Mutating a nanobody against a Bradyrhizobium GFA family protein

The starting design is a nanobody (VHH) modelled against a GFA family protein from an unclassified Bradyrhizobium.

Target: MNDGGKSEELHEGGCLCGAVRFRTVGAPIKVTVCHCPLCQRTSGSAFTVELIFLRKAVGFEGAPSSTYTYRSPDHGRLLHYNFCPTCGTRLGVTLERFPTLQIIYAGVYDDPSWVKPDSHIFTRSAAAWTLLPEDVDCFSANMMDEQGNPQKPLARKVW

Starting design: QVQLVESGGGSVQAGGSLRLSCAASGRTDSLKYMAWFRQAPGKERENVAVIFSDGDDTYYAESVKGRFTISRDNAKNTVYLQMNSLKPEDTAVYYCAADSDLASVFFNPNKIDYWGQGTQVTVSS

In silico complex, binder last:
Amino acid sequence: MNDGGKSEELHEGGCLCGAVRFRTVGAPIKVTVCHCPLCQRTSGSAFTVELIFLRKAVGFEGAPSSTYTYRSPDHGRLLHYNFCPTCGTRLGVTLERFPTLQIIYAGVYDDPSWVKPDSHIFTRSAAAWTLLPEDVDCFSANMMDEQGNPQKPLARKVW
Amino acid sequence: QVQLVESGGGSVQAGGSLRLSCAASGRTDSLKYMAWFRQAPGKERENVAVIFSDGDDTYYAESVKGRFTISRDNAKNTVYLQMNSLKPEDTAVYYCAADSDLASVFFNPNKIDYWGQGTQVTVSS
């Protein structure tokens, strides 16, 4: 038994049909809302809610998920979308840029009520009707540039 | 309450190899990772490699992938960076870093709690 894992949370989820299941151990590294056009198109929604984990914190069970690999024209790197081949439910994505990370979408947890976004990214393409929160950092683009330098969040309005 | 000491820096010709060491002491049981960063003159400090506390997972910057290997010796509480096929562009001060917050190494290095004093690596053409 790992002493450092004594307070590890377990959360479970899966696809609509139940064939692909997963569990996550511990808290996500980050929970971000992505408004970029790719996330909008791939989800069919205004944004995605992404929980970022180390891969080892995510265990997939049941039937294996399928992968759709997309090369971003903007930076040339691969994104590997995980989905259920039976029902089409999108479960998450892995990134060539950060190969040790696994992203899980909030909506595929059995109970997502514990999920708390801590940032919004690519707000420059947020839908005009989307209200951005004032209590978390919002970034016009990514949190880091292509060189890995942290970006400044948008100034928060004082009402 | 954590101290990090780097060693192993020096000068080497292009194509050569060096091995850096980072010895950790103090309250290390809560650390989630140890990492190497580097800073070339006039540039921002950049992440080079990460080893996570479970010992199995590693991360490498694209510029060093395939040439550098991060590893650790738990008995010595020491992390290593084996640097092969060195290039003049690798010339920098190399820093060891550690933290209990995994978000810091990926998304906000400014918040990393523990840094070593750095060791110079110079690669001549």

The binder's CDR2 lies against target Leu54, Lys56 and the Phe98–Thr100 loop. CDR3 covers strand residues Ile29, Lys30, Ile52, Leu54 and Leu101 and reaches Phe98 and Pro150, while framework Glu44 meets target Asn149. Numbering is sequential along each chain, not by an antibody scheme.

All structures and binding effects here are model predictions, and experiments might show otherwise. Each variant is made from and compared with the reference, the best design so far.

1. Binder Phe52, in CDR2, packs against target Leu54 and Thr100. Does Phe52Ile compromise binding? Prediction: yes, severely. The variant has no reliable placement on the target. Isoleucine is hydrophobic too, but probably cannot cover the same surface as a flat ring.

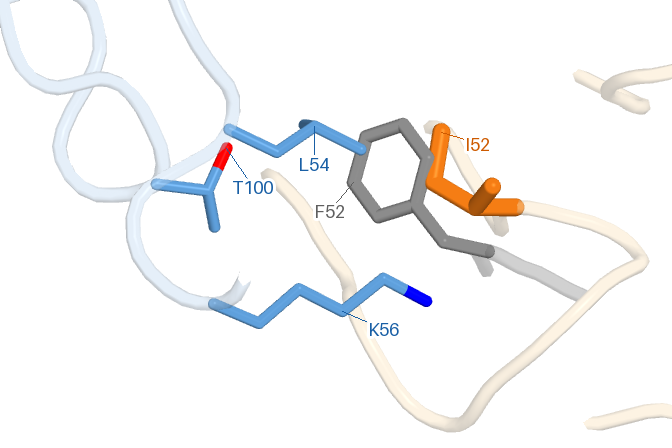
Phe52Ile beside target Leu54, Lys56 and Thr100, with the old side chain gray, the new one orange and target residues blue. The close-ups each come from a single predicted structure, whose polar contacts are dashed; the text follows the consensus of the predictions, so the two can differ.

2. Binder Asp57 in CDR2 rests against target Lys56, and Asn110 in CDR3 grazes target Pro150. Is Asp57Ser with Asn110Gly an improvement? Prediction: no, a large regression. The modelled complex becomes uncertain. Losing a negative charge beside lysine could be responsible, as could glycine loosening CDR3.

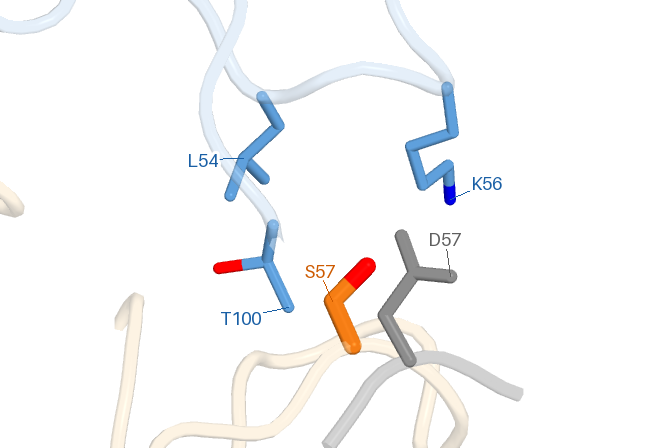
Asp57Ser with target Leu54, Lys56 and Thr100.

3. Evaluate Phe52Asn, which replaces the binder's ring on target Leu54 and Thr100: better, worse or equivalent? Prediction: a far worse binder. No convincing arrangement emerges, and a small polar amide seems a poor partner for leucine.

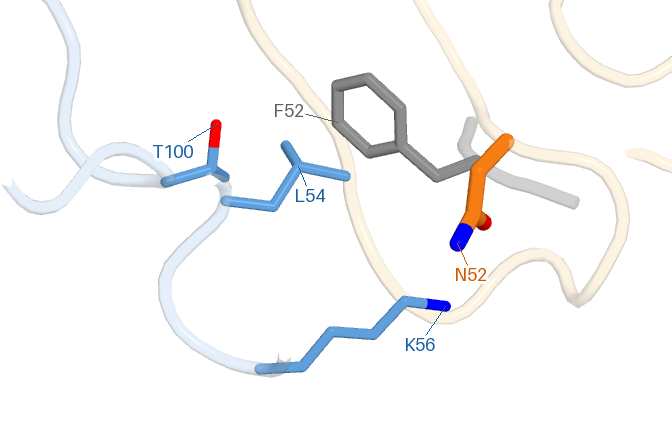
Phe52Asn near target Leu54, Lys56 and Thr100.

4. Binder Pro109, in CDR3, sits against target Pro150. Does Pro109Arg weaken binding? Prediction: no, it improves it. Arginine still touches Pro150, packs along target Asn149, and hydrogen-bonds to both Asn149 and the Gly148 backbone. Binder Asn108 also settles against Pro150. A long hydrogen-bond donor appears to suit this loop, and the variant becomes the reference.

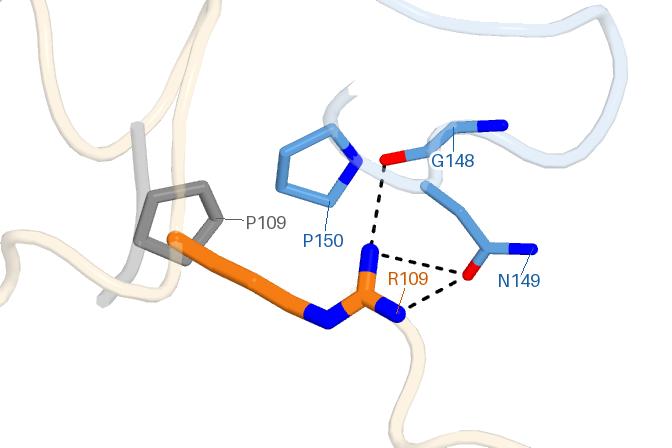
Pro109Arg with target Gly148, Asn149 and Pro150.

5. Binder Thr58, in CDR2, only brushes target Thr100. Does Thr58Asn improve binding? Prediction: no, it is much worse. Asparagine makes the same marginal contact, so the interface contacts do not explain the loss. Threonine may help CDR2 hold its shape.

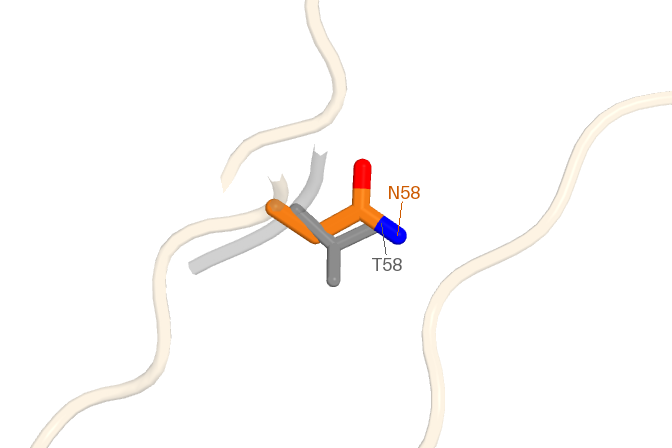
Thr58Asn, with no target residue close enough to draw.

6. Phe52Ser puts a small hydroxyl side chain where the binder's ring meets target Leu54 and Thr100. Is it better, worse or equivalent? Prediction: far worse. The binder cannot be positioned with confidence, plausibly because serine leaves the ring's space empty.

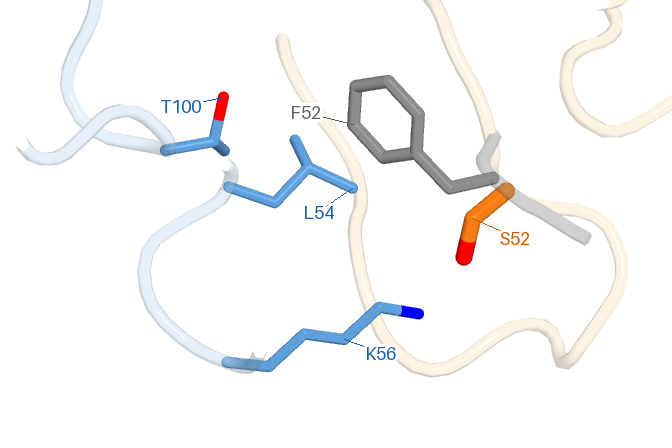
Phe52Ser laid onto the earlier design's pose, with target Leu54, Lys56 and Thr100.

7. In CDR3, Phe107 contacts target Ile29, Lys30, Ile52 and Met143, while Arg109 engages the target's Gly148–Pro150 loop. Does Phe107Leu with Arg109Pro compromise binding? Prediction: yes, greatly. No dependable binding geometry is found. Proline cannot donate arginine's hydrogen bonds, and leucine may fill the ring's site poorly, but their shares of the loss are unknown.

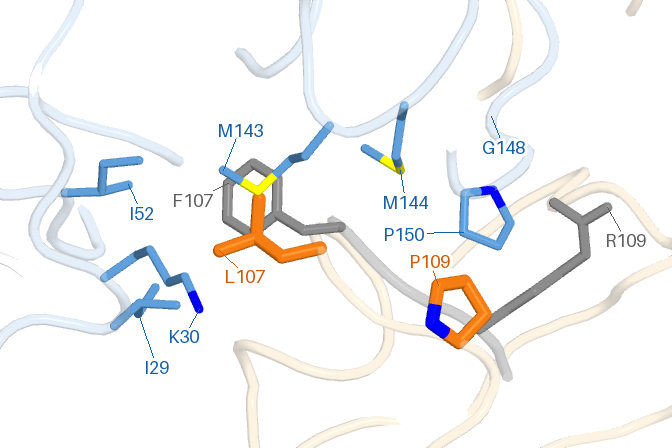
Phe107Leu and Arg109Pro with target Ile29, Lys30, Ile52, Met143, Met144, Gly148 and Pro150.

8. Binder Gly55, in CDR2, lies just within reach of target Lys56. Is Gly55Glu an improvement? Prediction: no, a regression. Glutamate packs against Lys56 but forms no salt bridge, and binder Arg109 loses its packing with target Pro150. The added charge may cost more to shield from water than the contact repays.

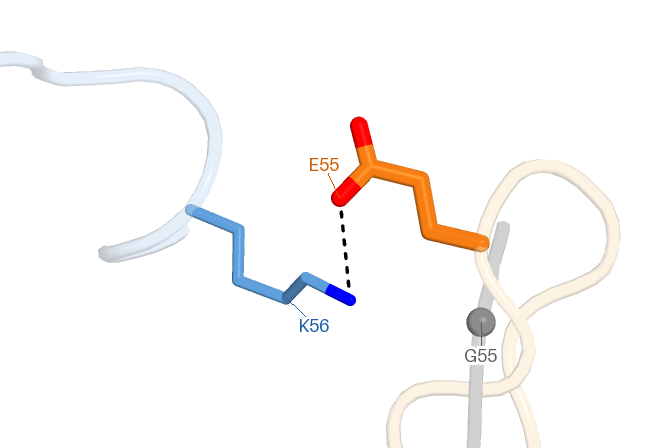
Gly55Glu beside target Lys56.

9. In the reference, CDR2's Tyr59 leans on target Pro99. How does Tyr59Gln compare: better, worse or equivalent? Prediction: a better binder. Glutamine packs against target Phe98 and Pro99 and hydrogen-bonds to Thr100, although binder Arg109 again loses Pro150. The flexible amide probably reaches a polar partner that the rigid ring misses. This variant becomes the reference.

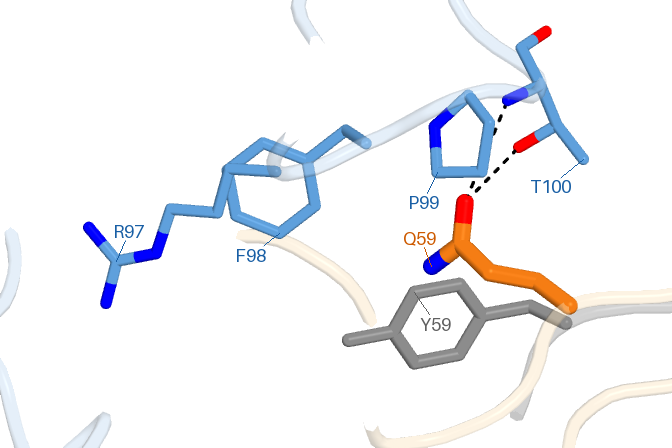
Tyr59Gln along target Arg97, Phe98, Pro99 and Thr100.

10. Binder Phe107 now touches target Lys30, Ile52 and Met143. Does Phe107Ile impair binding? Prediction: yes, substantially. The new side chain keeps Lys30 and Met143 but loses target Ile52, suggesting that it is too short to span the site.

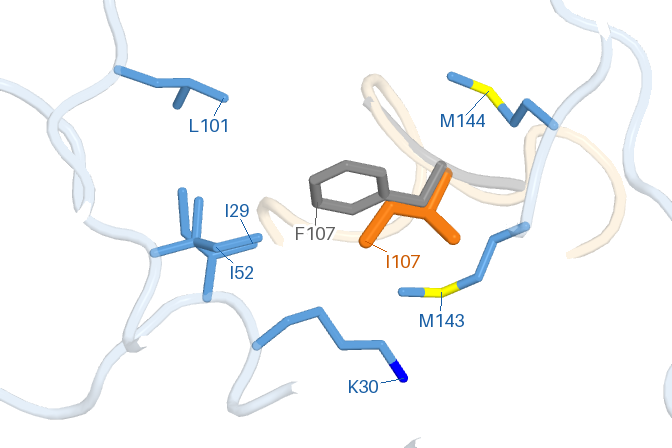
Phe107Ile among target Ile29, Lys30, Ile52, Leu101, Met143 and Met144.

11. Neither Gly55 in CDR2 nor Asp113 in CDR3 has a lasting target contact in the reference. Does Gly55Tyr with Asp113Ala improve binding? Prediction: yes, an improvement. Tyrosine packs against target Leu54 and the helical Lys56 and Ala57, while binder Ala113 has no stable contact. The added packing is a plausible explanation, though removing the aspartate's charge may also matter. Both mutations enter the reference.

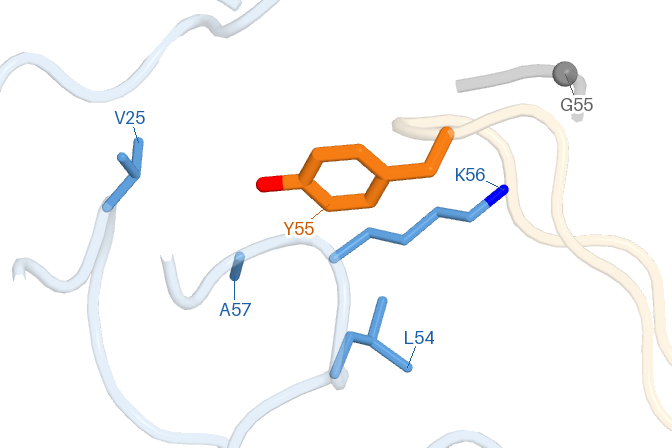
Gly55Tyr with target Val25, Leu54, Lys56 and Ala57, the old binder laid onto the new pose.

12. Evaluate Tyr55Ile, which replaces the binder's ring over target Leu54, Lys56 and Ala57: better, worse or equivalent? Prediction: a worse binder. Isoleucine retains Leu54 and Lys56 but misses Ala57. With binder Ala113 unchanged, this supports a contribution from tyrosine itself, probably through its breadth and reach.

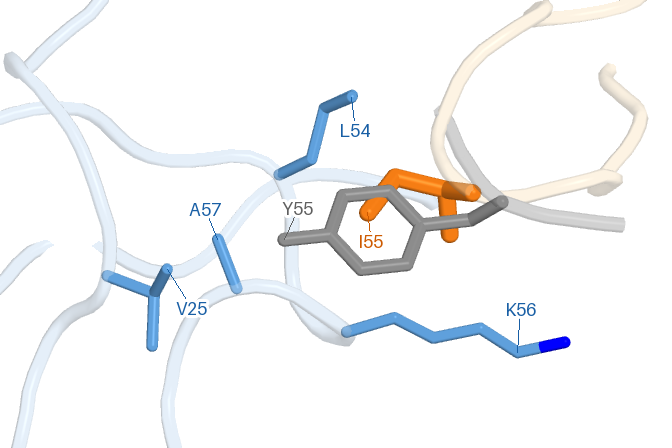
Tyr55Ile near target Val25, Leu54, Lys56 and Ala57.

13. Binder Phe107 still bridges target Lys30, Ile52 and Met143. Does Phe107Val compromise binding? Prediction: yes, severely. The model offers no trustworthy complex. Valine is shorter than isoleucine and presumably leaves even more of the site unfilled.

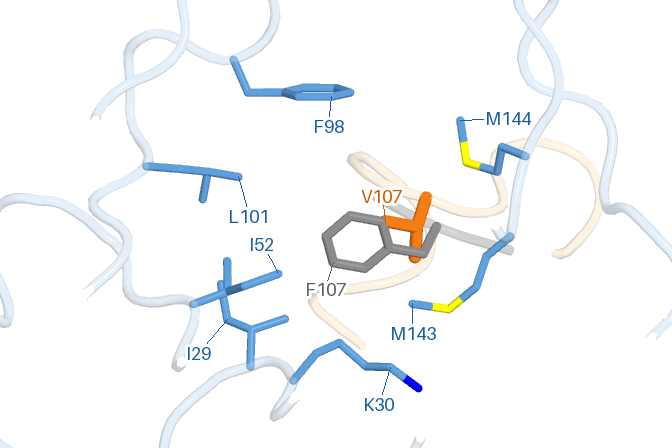
Phe107Val among target Ile29, Lys30, Ile52, Phe98, Leu101, Met143 and Met144.

14. Binder Phe52 contacts target Leu54 and Thr100, and CDR3's Phe106 contacts target Ile29, Leu54, Phe98 and Leu101. Is Phe52Tyr with Phe106His an improvement? Prediction: no, a large regression. Tyrosine keeps its position's packing and adds a hydrogen bond to Thr100, and binder Glu44 regains target Asn149. Histidine, however, retains only Leu101. A smaller, polar ring in this hydrophobic patch is the likelier cause, but neither mutation is tested alone.

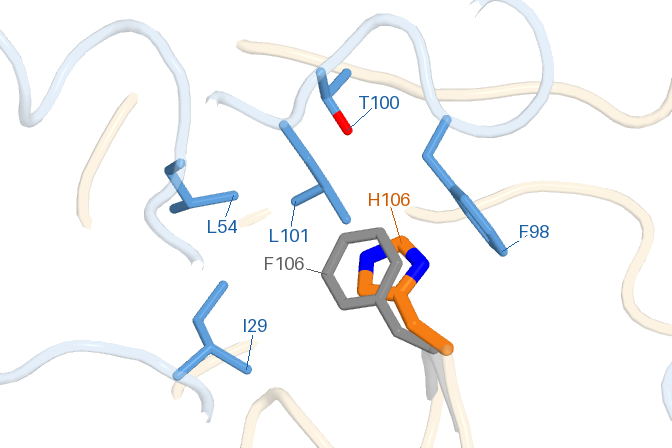
Phe106His with target Ile29, Leu54, Phe98, Thr100 and Leu101.

15. In CDR3, Ala103 touches target Lys30, and Phe106 lies among target Ile29, Leu54, Phe98 and Leu101. Is Ala103Trp with Phe106Tyr better, worse or equivalent? Prediction: far worse. How the variant would sit is unclear. Tryptophan may crowd Lys30, the tyrosine hydroxyl may fit badly among nonpolar neighbours, or both.

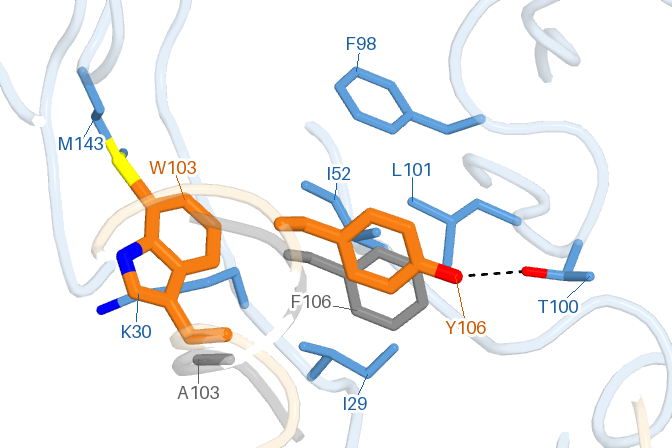
Phe106Tyr and Ala103Trp with target Ile29, Lys30, Ile52, Phe98, Thr100, Leu101 and Met143.

The best design is variant 11, carrying Gly55Tyr, Tyr59Gln, Pro109Arg and Asp113Ala. It is predicted to bind far better than the start, with a confidently modelled interface.

Final design: QVQLVESGGGSVQAGGSLRLSCAASGRTDSLKYMAWFRQAPGKERENVAVIFSDYDDTQYAESVKGRFTISRDNAKNTVYLQMNSLKPEDTAVYYCAADSDLASVFFNRNKIAYWGQGTQVTVSS

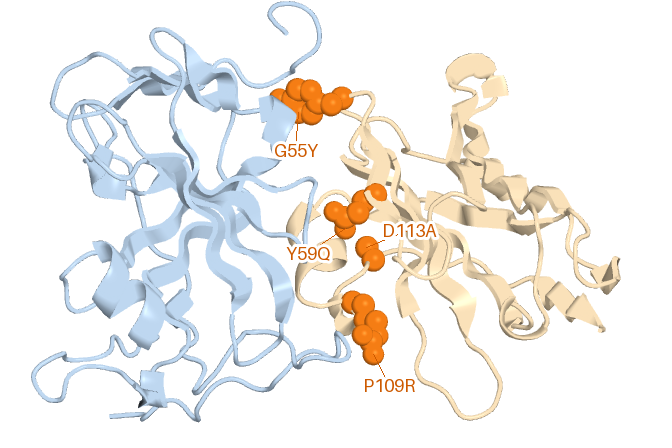
The final complex, with the target pale blue, the binder pale orange and side chains that differ from the start as orange spheres.

For this target, the predictions favor a hydrophobic centre built on binder phenylalanines: Phe52 on target Leu54 and Thr100, Phe106 on Ile29, Leu54, Phe98 and Leu101, and Phe107 on Lys30, Ile52 and Met143. Binder Leu102 and Ala103 fill in beside them, against target Ile29, Leu54 and Lys30.

Around that centre, they favor a broad ring at binder position 55 reaching target Ala57, an amide at 59 hydrogen-bonding to target Thr100 and its backbone, and arginine at 109 donating hydrogen bonds to target Gly148 and Asn149.

They argue against smaller side chains at binder positions 52 and 107, whether polar or aliphatic at 52 and even when hydrophobic at 107, and against glutamate at 55 or asparagine at 58. Keeping binder Asp57, Ala103, Phe106 and Asn110 is the cautious choice, though the evidence there comes only from paired mutations.